The starting design is a 74-residue minibinder that lays its first and third helices against an SsgA family sporulation/cell division regulator from Streptosporangiaceae. No experiment underlies the structures or binding outcomes described here; all are computed predictions.

Target sequence: MTSQVRTRLTLWNVDRPEEPIVATAVYSPADPYAMRLSFPGLGEPWTFARALLAEGLEEPVGDGDVRIAPAEAEDWIEIVLFSGQPRECRLFAPRDQVTSFVDRCFRLVPLGREDEWIDWDRQIALIRGVA

Starting binder sequence: RRRISSRDFAALRQLMRNYRDGPNPEKRKALLKLLKIFVSDMEAAIEEDPSLEKDYGRIISIFRELIDILEAAQ

On binder helix 1, F9, A10 and R13 gather around target Y33, while R7 and R17 form salt bridges with target E55 and D31. Binder M16 joins I59, I62 and F63 of helix 3 against target W120. Further along, both helices meet a nonpolar stretch of target helix that includes I124, L126, I127 and V130. This design is the initial baseline.

Round 1 introduces R20M and L66M, and the variant should bind about as well as the baseline. On helix 1, M20 keeps the arginine's contact with target L126 and adds I127. On helix 3, M66 reaches target W120 and Q123 as well as I124 and I127. Binder R13 gains a hydrogen bond to target Q123, but binder Y19 loses target I127. Neither substitution is kept.

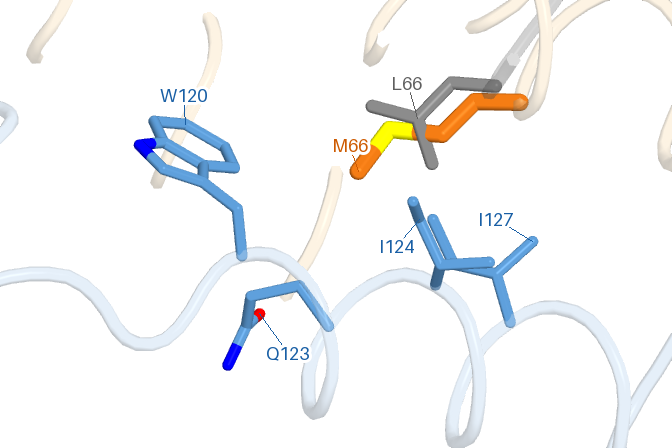
L66M, with the old side chain in gray, the new one in orange and target W120, Q123, I124 and I127 in blue. Each close-up shows one of several predicted models, with close polar atoms joined by dashes; the text counts only contacts that most of the models share.

In round 2, F63L and L66I push predicted binding downward. The original helix 3 residues cover target W120, I124 and I127, and the variant cannot be placed reliably. Loss of aromatic packing against the tryptophan is a possible cause, although the two effects cannot be separated. The baseline stands.

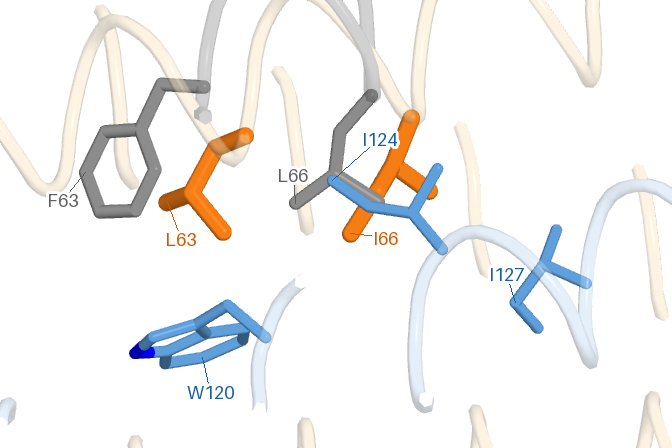
L66I and F63L beside target W120, I124 and I127.

Round 3 sets R7A and Y19N against the baseline, which holds a large predicted advantage. Alanine cannot reproduce the salt bridge from R7 to target E55, and asparagine is a small, polar replacement for a ring lying on target I127 and V130. No dependable pose emerges, but helix 1 plausibly loses support at both ends. Both substitutions are dropped.

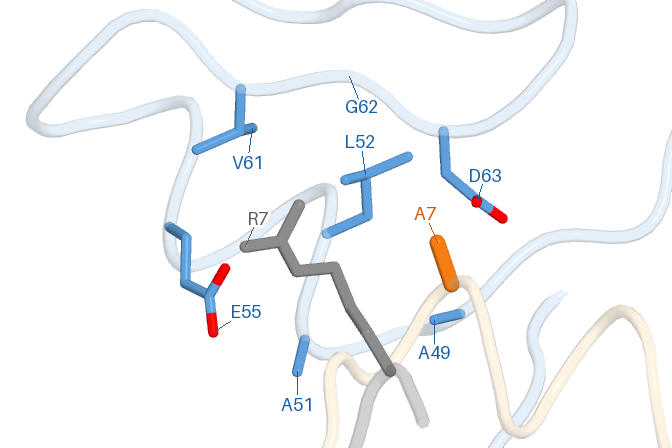
R7A with nearby target residues, including A49, L52 and E55.

Round 4 tests R17W with F63I, and the variant is predicted to bind far worse. The pair removes the charge that meets target D31 and the ring that meets target W120. Either loss could matter, and the new arrangement is too uncertain to interpret. The baseline is unchanged.

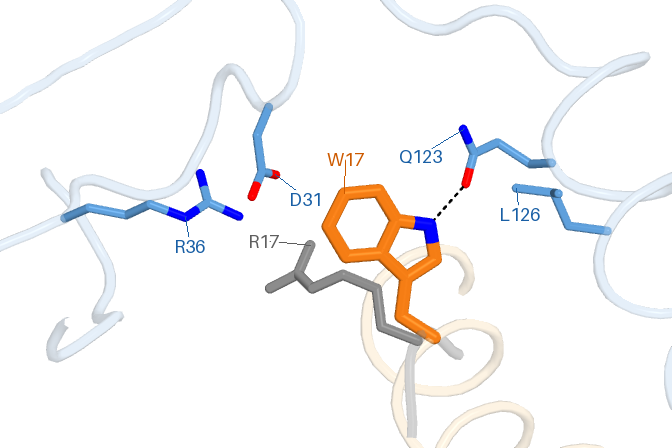
R17W among target D31, R36, Q123 and L126.

The R17N and L66V variant of round 5 should bind much less tightly than the baseline and is discarded. Its placement is unresolved. Neutral asparagine gives up the salt bridge to target D31, and valine may be too short to fill the leucine's space against target I124 and I127.

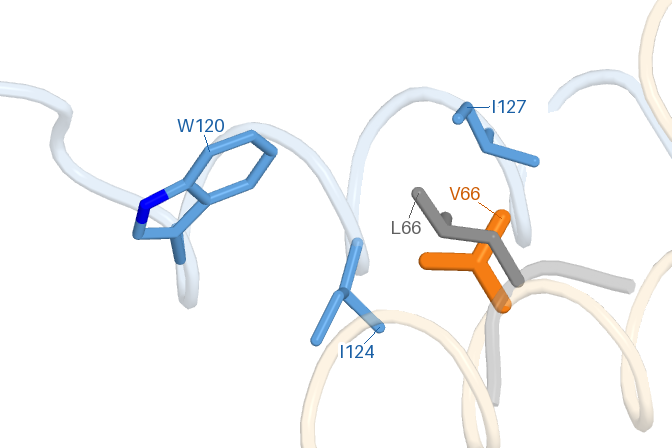
L66V facing target W120, I124 and I127.

In round 6, Y19K and P23W drive predicted binding sharply down. In the baseline, Y19 rests on target I127 and V130, and P23, in the following loop, also touches V130. A charge and a bulky ring may suit this nonpolar patch poorly, though there is no reliable pose to confirm it. Neither is retained.

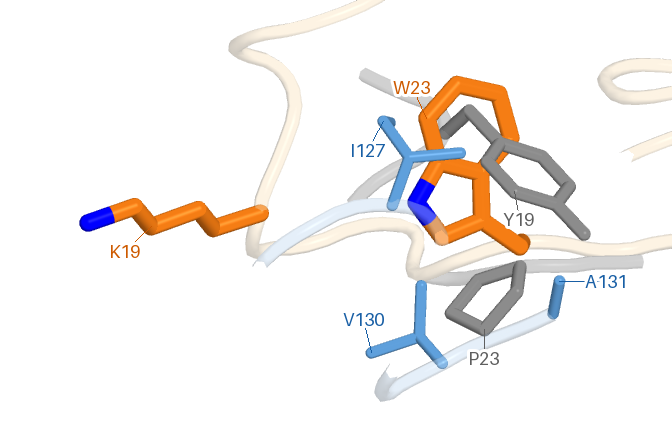
Y19K and P23W overlaid on the earlier design's pose, with target I127, V130 and A131.

Round 7 compares D55Q and I62A with the baseline, and the predicted advantage goes to the variant. On helix 3, D55 has no steady partner, whereas Q55 hydrogen-bonds to the backbone of target G112. Removing the negative charge may also ease the approach to target D115. The smaller A62 keeps target W120 and releases I124. Binder I59 shifts from target W120 to D115, and binder R13 gains a salt bridge to target D31 and a hydrogen bond to Q123. Both substitutions enter the baseline.

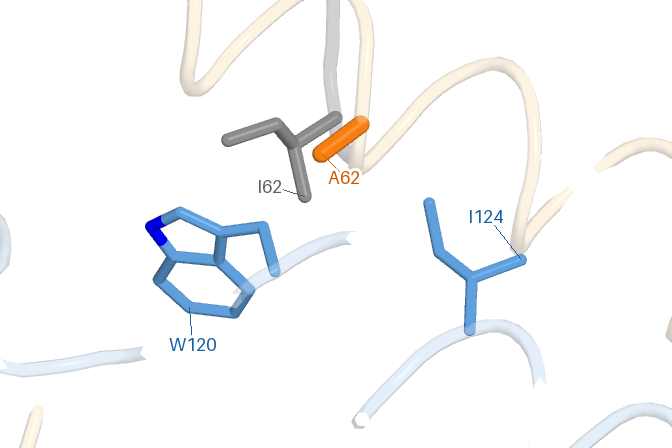
I62A next to target W120 and I124.

Round 8 tests A10V with P23N, and predicted binding stays about the same. V10 adds target A34 to the alanine's contacts with Y33 and A49, while N23 trades packing against target V130 for a hydrogen bond to its backbone. Any gain may be offset as binder S6, R7 and R13 lose interactions with target E114, E55 and Q123, respectively. The pair is set aside.

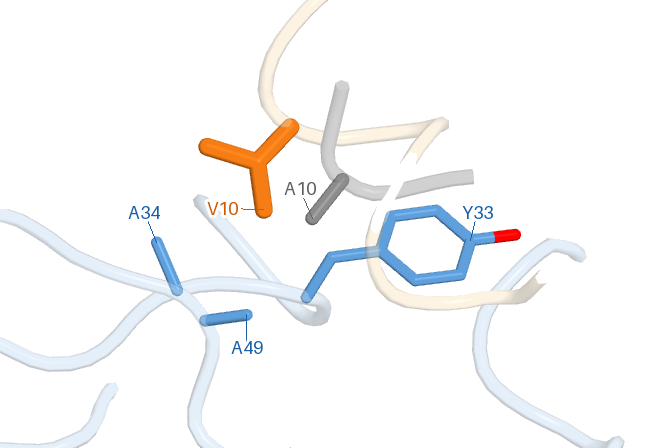
A10V with target Y33, A34 and A49.

The I59P and F63Y variant of round 9 should bind less tightly than the baseline. P59 touches target W120 as well as D115, and Y63 stays on W120. However, binder M16 leaves that tryptophan, and binder S6 and R13 lose hydrogen bonds. Proline may distort helix 3, or the added hydroxyl may fit poorly. Neither is adopted.

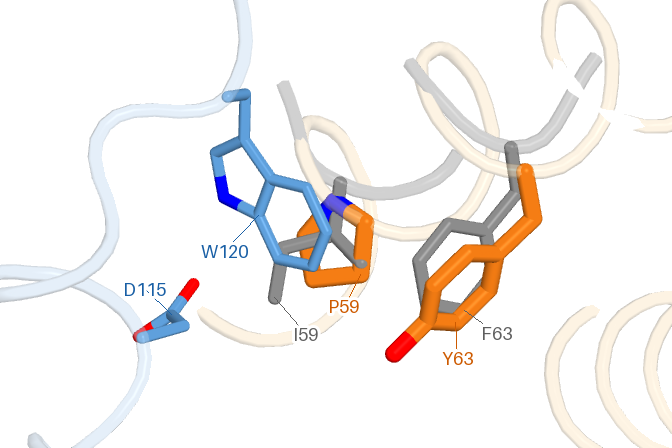
I59P and F63Y beside target D115 and W120.

In round 10, M16N and P23E lower predicted binding steeply and are rejected. Nonpolar side chains lying against target W120 and V130 become polar and charged, respectively. The variant has no well-defined pose, so lost hydrophobic packing is only a likely explanation.

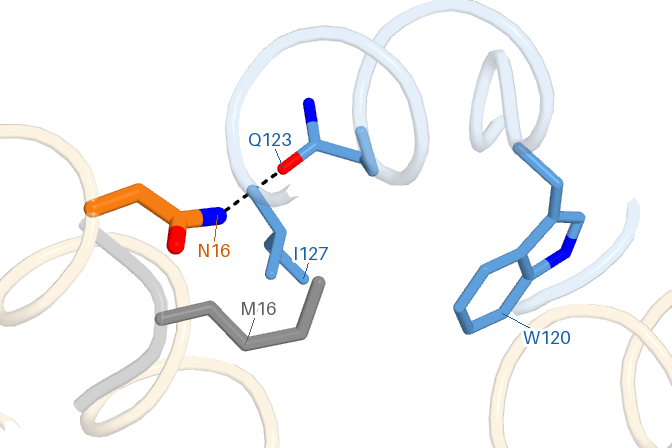
M16N near target W120, Q123 and I127.

Round 11 weighs R20K and E65Y against the baseline, and the prediction favors the baseline. K20 still lies against target L126. On helix 3, Y65 keeps target I124 but replaces the salt bridge to target R128 with a hydrogen bond, perhaps a poorer match for that charge. Target I127 also gains binder M16 and loses binder L70. Both substitutions are dropped.

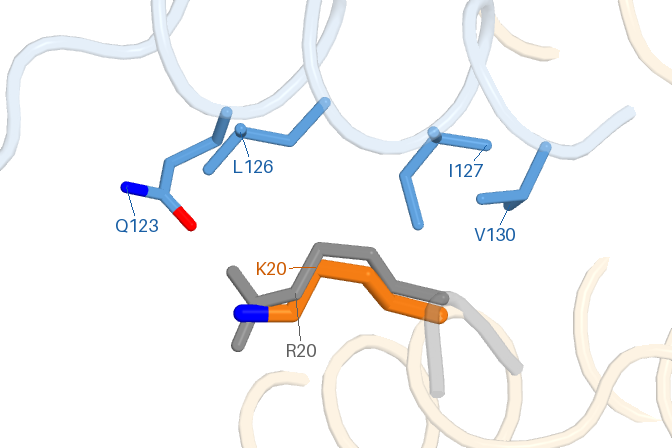
R20K with target Q123, L126, I127 and V130.

Round 12 tests Q14M with R20I, and the variant is predicted to bind better. I20 spans target L126 and I127, where arginine meets only L126, and binder I59 regains target W120. M14 merely grazes target T47 and F48 from a previously unengaged position. Isoleucine plausibly suits the nonpolar surface, but M20 reaches the same residues in round 1 without a net gain, so those contacts alone do not explain the result. Both substitutions are carried forward.

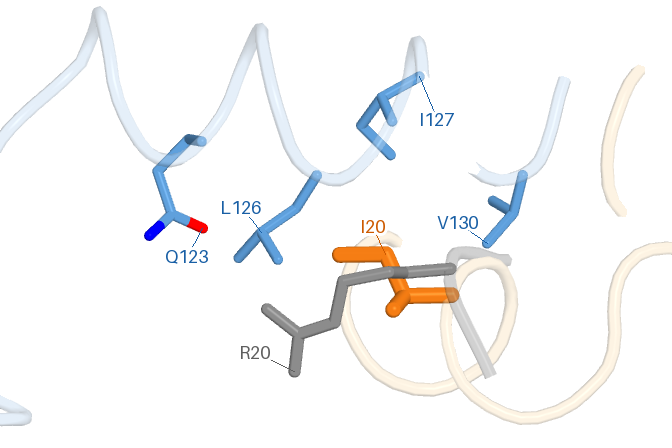
R20I with target Q123, L126, I127 and V130.

The S6T and Q55E variant of round 13 should bind less tightly than the baseline. T6 lies against target Y33 and gives up the serine's hydrogen bond to target E114. Binder Q55, which now hydrogen-bonds to both the G112 backbone and D115 of the target, becomes a glutamate that touches G112 and sits close to the like-charged D115. Repulsion may contribute, even though binder R58 gains a salt bridge there. The baseline stands.

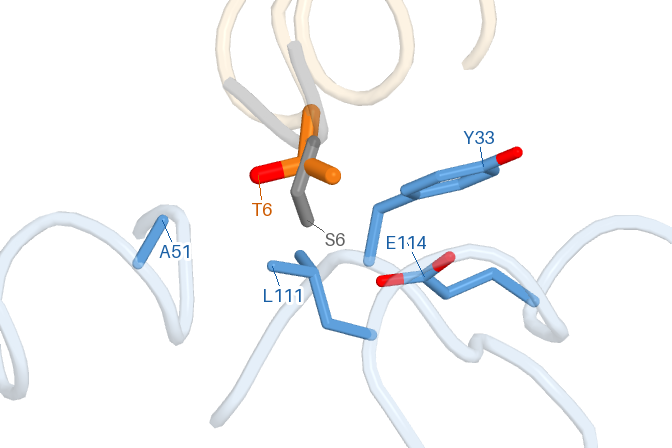
S6T among target Y33, A51, L111 and E114.

In round 14, L15A and Q55N move predicted binding downward. The shorter amide makes no steady contact, apparently failing to reach target G112 and D115, and binder I59 loses target W120. Position 15 has no steady target contact in either form, though alanine could loosen the binder's own packing. Neither is kept.

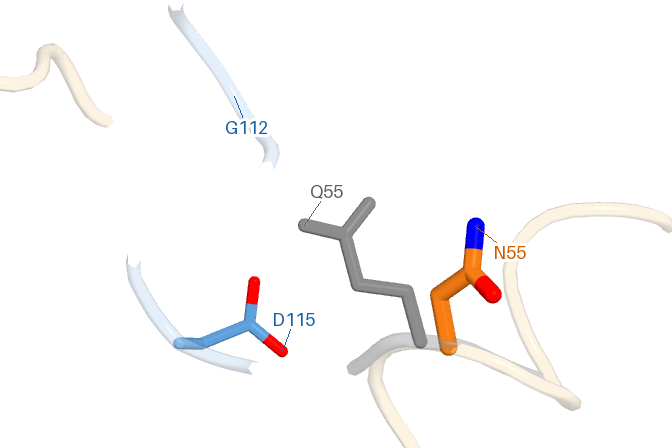
Q55N with target G112 and D115.

Round 15 sets Y19F and Q55L against the baseline, which keeps the predicted advantage and its place. F19 preserves the contacts with target I127 and V130, while L55 only brushes target G112 and D115. The glutamine's lost hydrogen bonds seem the likelier cause, in line with the two preceding rounds.

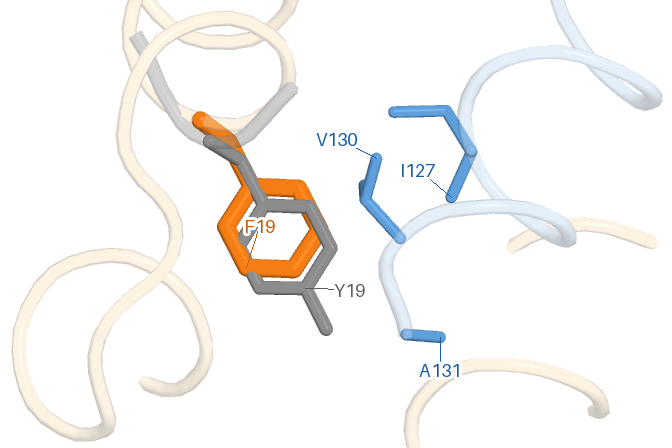
Y19F beside target I127, V130 and A131.

Round 16 tests R17K with P23F, and the variant is predicted to bind far worse. K17 retains the salt bridge to target D31, and F23 still touches target V130. Binder M14 settles against target T47, while binder L70 loses target I127. These modest shifts do not explain so large a drop. The pair is discarded.

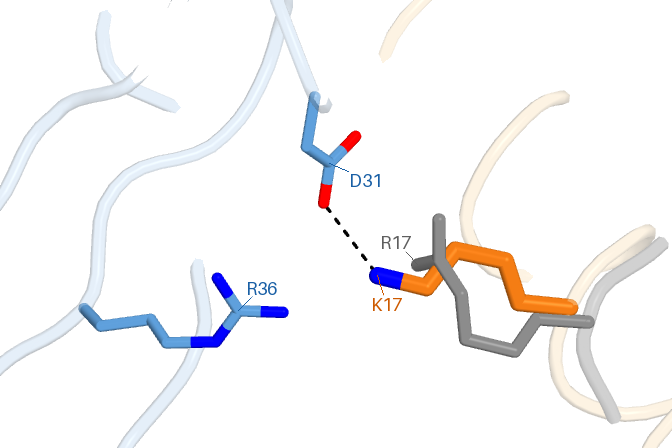
R17K near target D31 and R36.

The A10P and L66I variant of round 17 should bind more tightly than the baseline. Early in helix 1, P10 meets target Y33, A34 and A49, where the baseline alanine touches only A49. I66 keeps target I124 and I127. Binder Q55 gains packing against target G112 and binder R58 pairs with target D115, while binder S6 and R7 lose some interactions. The proline ring may fill its site better, but neither substitution is tested alone. Both are kept.

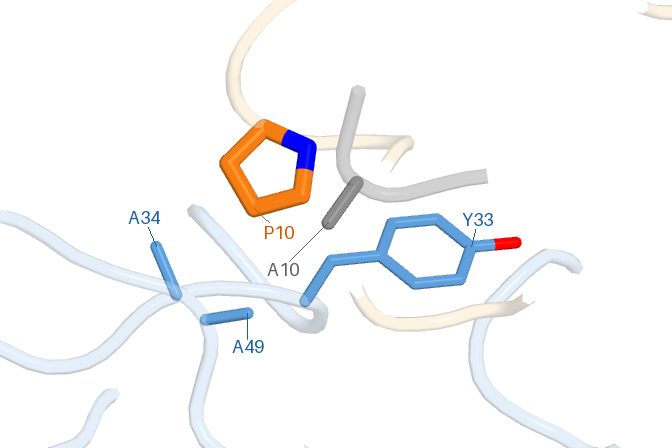
A10P with target Y33, A34 and A49.

The best design overall carries A10P, Q14M, R20I, D55Q, I62A and L66I. It is predicted to bind far better than the start, with a confidently modelled interface.

Final binder sequence: RRRISSRDFPALRMLMRNYIDGPNPEKRKALLKLLKIFVSDMEAAIEEDPSLEKQYGRIISAFREIIDILEAAQ

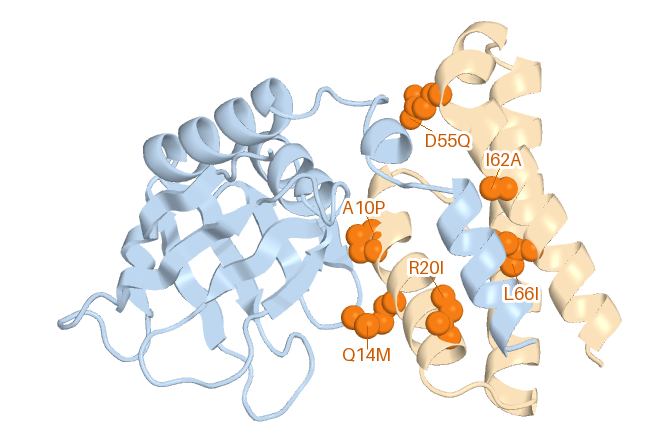
The final complex, with the target in pale blue, the binder in pale orange and side chains that differ from the start as orange spheres.

Because all substitutions come in pairs, preferences at single positions are inferences. The predictions favor nonpolar cover for the target helix: binder I59, A62 and F63 on target W120, binder I20, I66 and L70 around target I127, and binder Y19 and P23 on target V130. At target Y33, they favor F9 and R13 flanking a compact nonpolar residue such as P10. Around these patches, they favor complementary charges, with binder R7, R13, R58 and E65 opposite target E55, D31, D115 and R128. Binder position 55 does best with glutamine, which is neutral, polar and long enough to reach the target loop at G112.

The predictions disfavor acidic, shorter or nonpolar residues at binder position 55, replacement of F63, loss of the ring at 19, and bulky or charged residues at 23. They also favor keeping binder M16 and R17, since every variant that alters either is predicted to bind far worse, although neither makes a steady target contact in the final model.